Tuning a nanobody against serine acetyltransferase

The target is serine acetyltransferase from Pseudomonadota: MAFMFLRETIQTYRERDPAARSSLEVLLCYPGVHAVLWHKLSHALWQSGFILLGRFSSHIARWLTGIEIHPAARLGRRLVIDHGMGVVIGETAEIGDDCYLYHQVTLGVARTMGGKRHPTIGNNVIIGAGAKVLGPITVGDNARIGSNAVVVDPVPADTTVVGIPARPVDRKVPSRKPRFDPYGMPCDDSLDPLLRDLEGLRAELTEVEARIGRLAAAQTERETARRETSESDQQMSPSK

The starting binder is a nanobody (VHH): EVQLVESGGGLVQAGGSLRLSCVASGITVEESLLAWYRQPPGNERDWVATIWQDWTEYADSVKGRFTVSRDNAKNTLYLQMNSLEPEDTATYYCWDLIDKIWGQGTLVTVSS

Predicted starting complex, target first:
């Protein structure tokens, strides 16, 4: 079980990160792999009632990897945490299978509260660098979250959101579920060939595209919000 | 119910400094996700800065010049604006991203 999990994790990193040259390189040099493997120990300690040991174990992992995963967090299979520095995954967070998180991503709370207060992330979700996903919201399967987005509302499946606060782009980009095939998944053209290439390479290029997308999405979202705000009669009474 | 009231706006010469305040009621600024926005005359409302717990982020146009902070005892959010430029002239708004509440705005005019 643990050995197969290790193999699956390493294989996933090799398929989704073009910088990965060999299985040994992934095992030794990828902090996302270290953090996920270590989390299995911390989670087991937590689930067995060794609360302090679980927390201390996760603290050590954070020190070694730069990735903070609360021992209670529930992680799906084939999770990729790319670069990893500054990632925070909170106590009640749940992440489905085949997700991809960039550095400085936070799955946190919006308000202090008891119980479920962190996000539930579906399957095959990509979360761009620096994004903050906050509160007990659901992010649907195959969603894409732009770099530095601040997500405080639920995200429907197959939806791309960007900006602060995060809003859907006007049209959904069809997405493929990633498989273990390293390049180009031949699905019967449910995706535009260009979009398929972008999806296959998105993990490697997201830092650049996500930064550009955040700036453009913030401008677009402000334009959309301004039109919606001028239609709304909320507390909109600035002196001019 | 949640209410946000901005103050501290006014006329200032280019290169000057100004501190805006946003007094909150119905929420606790310490536990809130809050932002500053601005609307230049005749233009759309632009994001300026966001604060959440110990995390802050700024629009590229104001990085290094503006600082967002809060005073939990006074339940107040601040925006310290330094090295002001005429392009910073706008009505500045406090925004609660969770409750989706805007303040009434405070006008800042930067003269050359």
């Amino acid at each position: 079980m643990a050995f197969m999990f290790l193999r699956e994790t390493i294989q996933t990193y090799r398929e989704r990160d073009p910088a990965a040259r060999s299985s040994l390189e992934v095992l030794l040099c990828y902090p996302g792999v270290h953090a996920v493997l270590w989390h299995k120990l911390s989670h087991a300690l937590w689930q067995s009632g060794f609360i302090l040991l679980g927390r201390f174990s996760s603290h050590i992992a954070r020190w070694l990897t730069g990735i903070e995963i609360h021992p209670a967090a529930r992680l799906g299979r084939r999770l990729v945490i790319d670069h990893g520095m500054g990632v925070v995954i909170g106590e009640t967070a749940e992440i489905g299978d085949d997700c991809y998180l960039y550095h400085q991503v936070t799955l946190g709370v919006a308000r202090t509260m008891g119980g479920k207060r962190h996000p539930t992330i579906g399957n095959n979700v990509i979360i761009g660098a620096g994004a903050k996903v906050l509160g007990p919201i659901t992010v649907g399967d195959n969603a894409r979250i732009g770099s530095n987005a601040v997500v405080v509302d639920p995200v429907p499946a197959d939806t791309t959101v960007v900006g602060i606060p995060a809003r859907p782009v006007d049209r959904k980009v069809p997405s493929r579920k990633p498989r273990f095939d390293p390049y180009g998944m031949p699905c019967d053209d449910s995706l535009d060939p260009l979009l398929r290439d972008l999806e296959g390479l998105r993990a490697e290029l997201t830092e650049v595209e996500a930064r550009i997308g955040r700036l453009a999405a913030a401008q677009t979202e402000r334009e959309t919000a301004r039109r919606e705000t001028s239609e709304s009669d909320q507390q909109m009474s600035p002196s001019k | 119910e949640v209410q946000l009231v901005e103050s501290g706006g006014g006329l200032v010469q280019a290169g000057g400094s100004l501190r805006l305040s946003c007094v909150a009621s119905g929420i606790t600024v310490e536990e809130s996700l809050l932002a500053w926005y601005r609307q230049p005359p005749g233009n759309e409302r632009d994001w300026v800065a966001t604060i959440w717990q110990d995390w802050t982020e700024y629009a590229d146009s104001v990085k290094g010049r503006f600082t967002v902070s809060r005073d939990n005892a006074k339940n107040t959010l601040y925006l310290q604006m330094n090295s002001l430029e005429p392009e910073d002239t706008a009505t500045y708004y406090c925004w609660d991203l969770i409750d989706k509440i805007w303040g009434q705005g405070t006008l800042v005019t930067v003269s050359s």

Residues are numbered sequentially along each chain, without an antibody numbering scheme. All structures here are computed models, and every binding outcome is a prediction drawn from them rather than a measurement.

The target site combines strand residues Thr106, Lys132 and Leu134 with loops carrying Val109 to Thr112, Asn148 to Asp153, and Ile164 to Arg167. In the starting binder, CDR2 lays Trp52 and Trp55 against the strands, and Glu31 of CDR1 meets target Thr112. CDR3 supplies the nonpolar Leu97 and Ile98, along with salt bridges to target Arg111 and Asp153. Framework residues Tyr37 and Trp47 engage target Ile164.

Round 1. What happens with Trp52→Phe in CDR2?

Result: The mutation is predicted to weaken binding. Trp52 rests against target Thr106 and Leu134 and hydrogen-bonds to the backbone of Val109. Phenylalanine is smaller and has no ring NH to donate, which may explain the loss, although the variant cannot be placed reliably on the target. The starting sequence remains the working design.

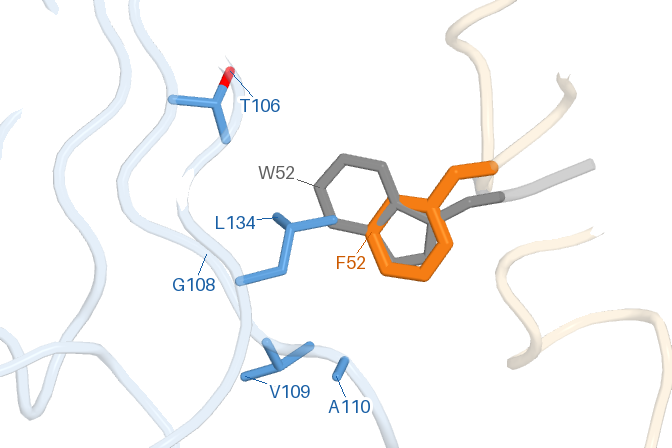
Trp52→Phe near target Thr106, Val109 and Leu134, with the old side chain gray, the new one orange and target residues blue. Dashes in these pictures mark polar contacts in a single prediction; only those that persist from model to model count as bonds in the text.

Round 2. What does Ile27→Thr/Trp95→Tyr do, in CDR1 and CDR3?

Result: Predicted affinity increases greatly. Position 27 only grazes target Arg111 before and after, and neither residue at 95 holds a steady contact in this comparison. The binder shifts, and its Trp52 loses the hydrogen bond to target Val109. These contacts do not explain the gain, and neither mutation can be credited alone. Both enter the working design.

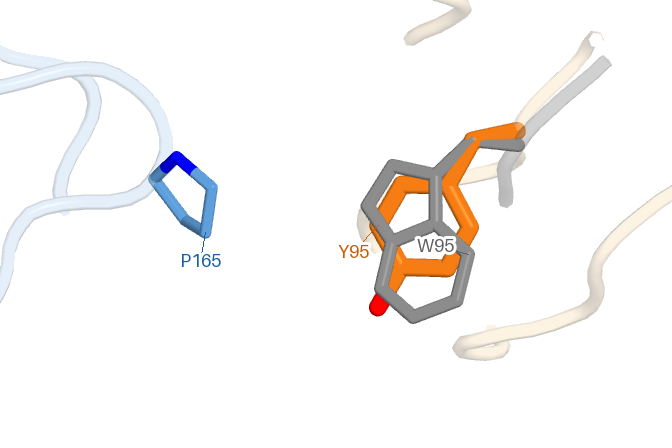
Trp95→Tyr beside target Pro165.

Round 3. How does Ser32→Tyr/Thr50→Ser fare, in CDR1 and CDR2?

Result: The pair is predicted to destabilize the complex severely. Tyr32, like the serine, only brushes target Arg111. Ser50 keeps threonine's contact with target Ile164 and adds a hydrogen bond to its backbone, but the binder moves. Its Tyr37 loses the hydrogen bond to Ile164, Trp47 slides from Ile164 to target Pro165 and Arg167, and Trp52 leaves target Thr106. Those disruptions may outweigh the additions, which include binder Leu33 reaching target Val152. Neither mutation is kept.

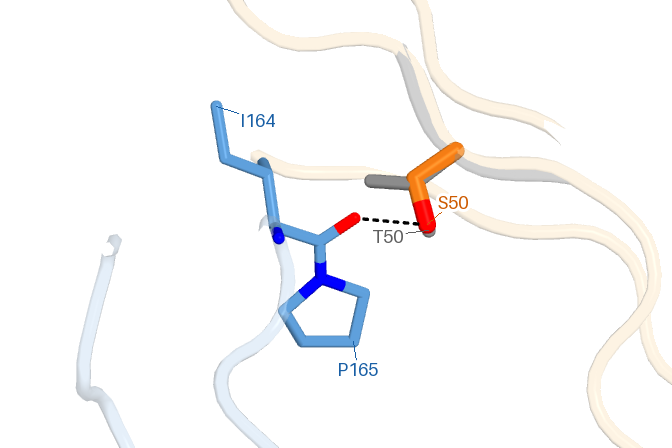
Thr50→Ser beside target Ile164 and Pro165, with the old binder laid onto the new pose.

Round 4. What follows from Glu57→Met in CDR2?

Result: This variant is expected to be a stronger binder. Glu57 hardly reaches target Ile164, whereas Met57, in a shifted pose, lies against both Asn148 and Ile164. A flexible, uncharged side chain probably suits this partly nonpolar spot better than a carboxylate, which is costly to take out of water. Met57 joins the working design.

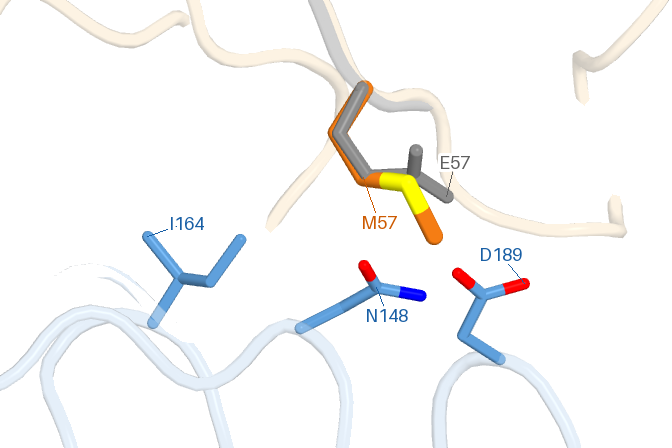
Glu57→Met with target Asn148, Ile164 and Asp189.

Round 5. What about Ala59→Val/Leu97→Lys, in CDR2 and CDR3?

Result: Predicted affinity is much lower. Ala59 has no lasting target contact, while Leu97 sits against target Pro165. The variant yields no dependable pose, so its contacts are unknown. Placing a charge against the nonpolar proline ring is a plausible cause, but Val59 may contribute. The working design is unchanged.

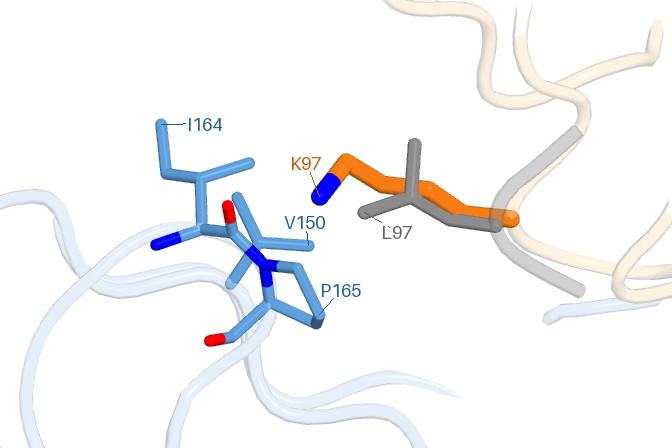
Leu97→Lys near target Val150, Ile164 and Pro165, with the variant laid onto the earlier pose.

Round 6. How does the complex respond to Lys100→Arg in CDR3?

Result: Predicted affinity decreases. Both side chains form a salt bridge with target Asp153, so the contacts offer no explanation. Preserving a charge does not guarantee an equivalent residue, and Lys100 stays.

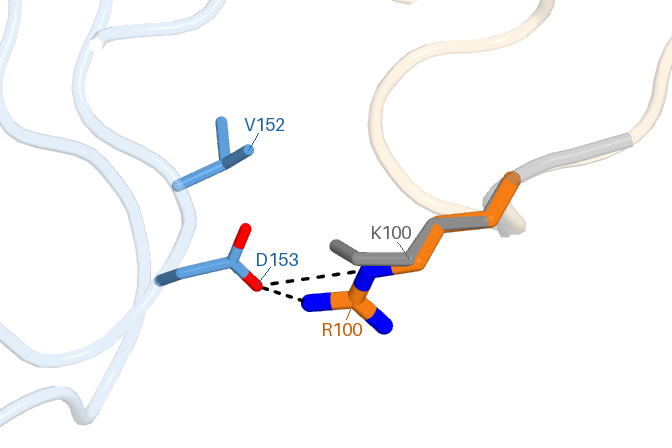
Lys100→Arg beside target Val152 and Asp153, with the old binder laid onto the new pose.

Round 7. What comes of Trp55→Phe/Met57→Leu, both in CDR2?

Result: Together they are predicted to weaken binding sharply. Trp55 spans target Lys132 and Val150, while the smaller Phe55 reaches only Lys132. Leu57 retains methionine's contacts with target Asn148 and Ile164. The lost Val150 contact is the visible difference, but a paired change cannot establish it as the cause. Both mutations are dropped.

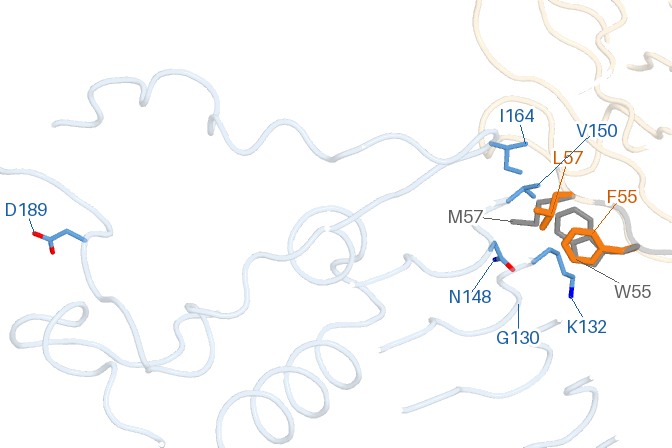
Trp55→Phe/Met57→Leu with target Lys132, Asn148, Val150 and Ile164.

Round 8. What is the effect of Glu31→Asp/Leu33→Val in CDR1?

Result: These mutations are predicted to stabilize the complex. In the working design, Glu31 only skims target Ala110 and Thr112. The shorter Asp31 nestles against Arg111 and Thr112 and hydrogen-bonds to both the backbone and side chain of Thr112. Position 33 stays at the fringe of target Leu134, Val150 and Val152. As the pose adjusts, binder Trp52 regains its hydrogen bond to target Val109. The added hydrogen bonds plausibly help, though the two mutations are not separated here. Both are carried forward.

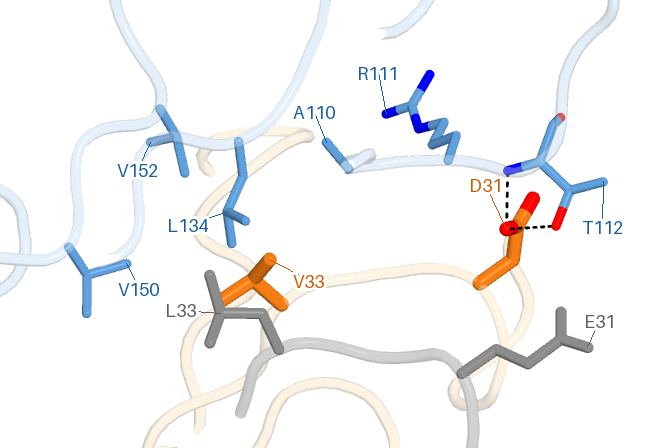
Glu31→Asp/Leu33→Val with target Arg111, Thr112, Leu134, Val150 and Val152.

Round 9. What does Met57→Leu do by itself?

Result: Predicted affinity is about the same. Either residue now contacts target Asn148, and a shift lets binder Thr27 hydrogen-bond to target Arg111. This suggests that the loss in round 7 involves Phe55 or the combination, although the surrounding design has changed since then. Met57 is retained.

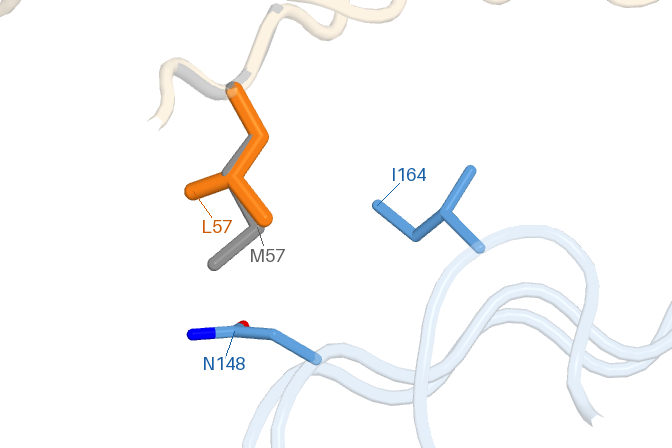
Met57→Leu near target Asn148 and Ile164, with the old binder laid onto the new pose.

Round 10. How does Ile98→Glu/Asp99→Tyr fare in CDR3?

Result: The variant is expected to be a much weaker binder. Ile98 fits against target Ala110, Arg111 and Val152, while Asp99 forms a salt bridge with Arg111. Afterwards, Glu98 takes over the salt bridge but loses Ala110 and Val152, and Tyr99 simply leans on Arg111. In the altered pose, binder Thr27 and Ser32 hydrogen-bond to Arg111 and Val33 meets target Leu134, but Asp31 loses its bond to the Thr112 backbone. The new contacts apparently cannot replace the original pairing of a nonpolar residue with an acidic neighbor. Neither mutation is adopted.

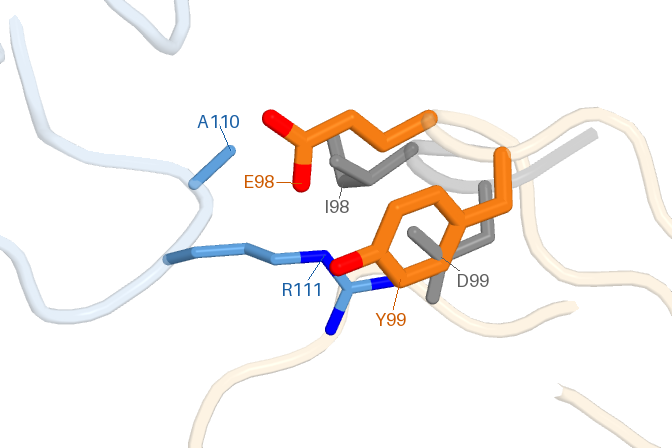
Ile98→Glu/Asp99→Tyr at target Ala110 and Arg111, with the old binder laid onto the new pose.

Round 11. What happens with Trp55→Lys in CDR2?

Result: Predicted affinity is essentially unchanged. Lys55 gives up tryptophan's contacts with target Lys132 and Val150, and binder Trp52 loses its hold on Thr106 and Val109. Meanwhile, the binder resettles with Val33 against target Ala110, Leu134 and Val152, which may compensate. Contact between position 55 and Val150 thus appears dispensable here, so its loss is an incomplete explanation for round 7. The working design keeps Trp55.

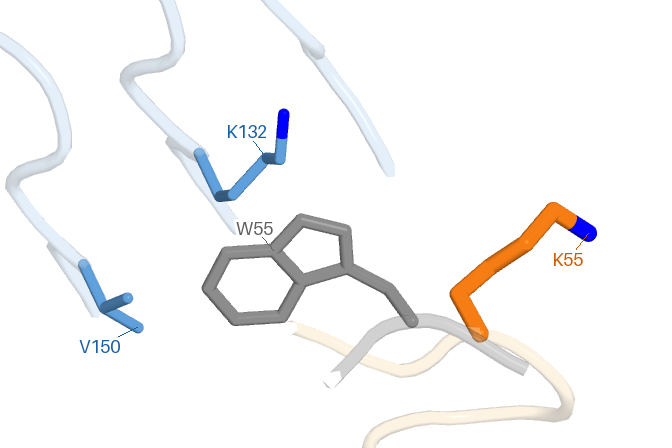
Trp55→Lys with target Lys132 and Val150.

Round 12. What follows from Val33→Glu/Ile98→Thr, in CDR1 and CDR3?

Result: Predicted affinity decreases steeply. Val33 lies at the edge of target Leu134, Val150 and Val152, and Ile98 covers Ala110, Arg111 and Val152. No trustworthy pose emerges for the variant. Both mutations bring polar groups toward a largely nonpolar patch, so either could be responsible. Both are discarded.

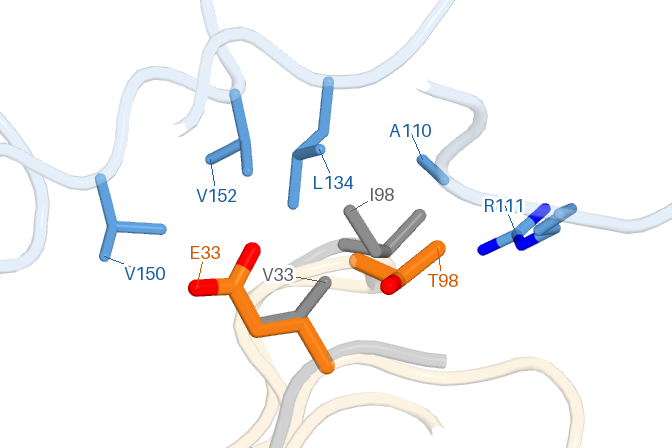
Val33→Glu/Ile98→Thr near target Ala110, Arg111, Leu134, Val150 and Val152, with the variant laid onto the earlier pose.

Round 13. What about Asp31→Glu/Ser32→Asp in CDR1?

Result: The pair is predicted to weaken binding. Glu31 still touches target Thr112 but lacks aspartate's hydrogen bonds to it and its contact with Arg111. Ser32 only grazes target Ala110, whereas Asp32 forms a salt bridge with Arg111, as does binder Asp96 in the shifted pose. Together with round 8, this suggests that a close fit to Thr112 matters more than extra charge pairing. Asp31 and Ser32 remain.

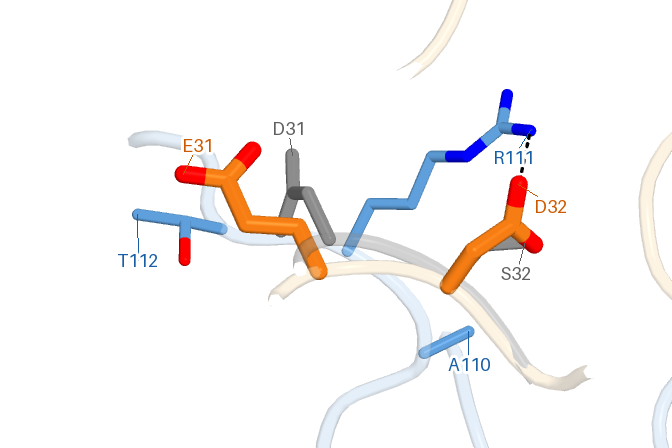
Asp31→Glu/Ser32→Asp with target Ala110, Arg111 and Thr112.

Round 14. What does Ile98→Leu do in CDR3?

Result: The mutation is predicted to strengthen binding. The pose shifts, but Leu98 meets the same target residues, Ala110, Arg111 and Val152. Its different branching may fit them better, though the contacts alone do not show why. Leu98 enters the working design.

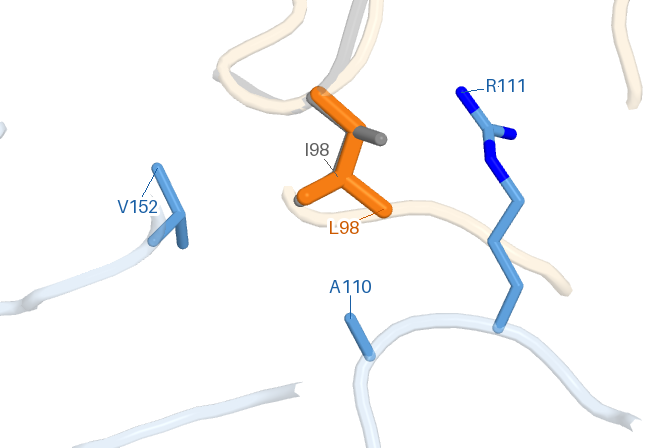
Ile98→Leu against target Ala110, Arg111 and Val152, with the old binder laid onto the new pose.

The best design overall carries Ile27→Thr/Glu31→Asp/Leu33→Val/Glu57→Met/Trp95→Tyr/Ile98→Leu. Its predicted affinity is much higher than that of the starting binder, and its interface is modeled with confidence.

Its sequence is: EVQLVESGGGLVQAGGSLRLSCVASGTTVEDSVLAWYRQPPGNERDWVATIWQDWTMYADSVKGRFTVSRDNAKNTLYLQMNSLEPEDTATYYCYDLLDKIWGQGTLVTVSS

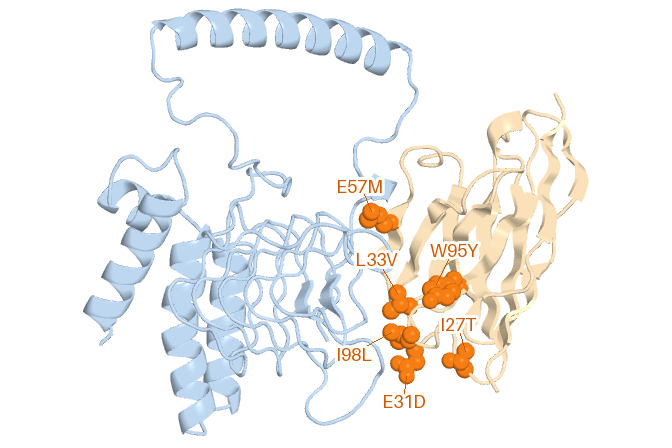
The whole final complex, with the target pale blue, the binder pale orange and the side chains that differ from the start as orange spheres.

For this target, the predictions favor a nonpolar center. Binder Leu98 covers target Ala110, Arg111 and Val152, while Leu97 lies against Val150, Val152 and Pro165, with Tyr95 also meeting the proline. Binder Trp52 offers the strands a broad ring and the Val109 backbone a hydrogen bond, and Tyr37, Trp47 and Thr50 hold target Ile164. Binder position 57, by target Asn148, suits methionine or leucine. Position 55 is less clear: tryptophan is retained, but lysine is tolerated.

Around that center, the predictions favor particular polar partners on the binder: a short Asp31 for target Thr112, Asp99 for Arg111, and lysine rather than arginine at 100 for Asp153. They disfavor phenylalanine at 52. On the evidence of paired mutations only, they also argue against polar or charged replacements at 33, 97 and 98, changes that pull the framework off target Ile164, and extra bonds to Arg111 gained at the expense of the existing fit.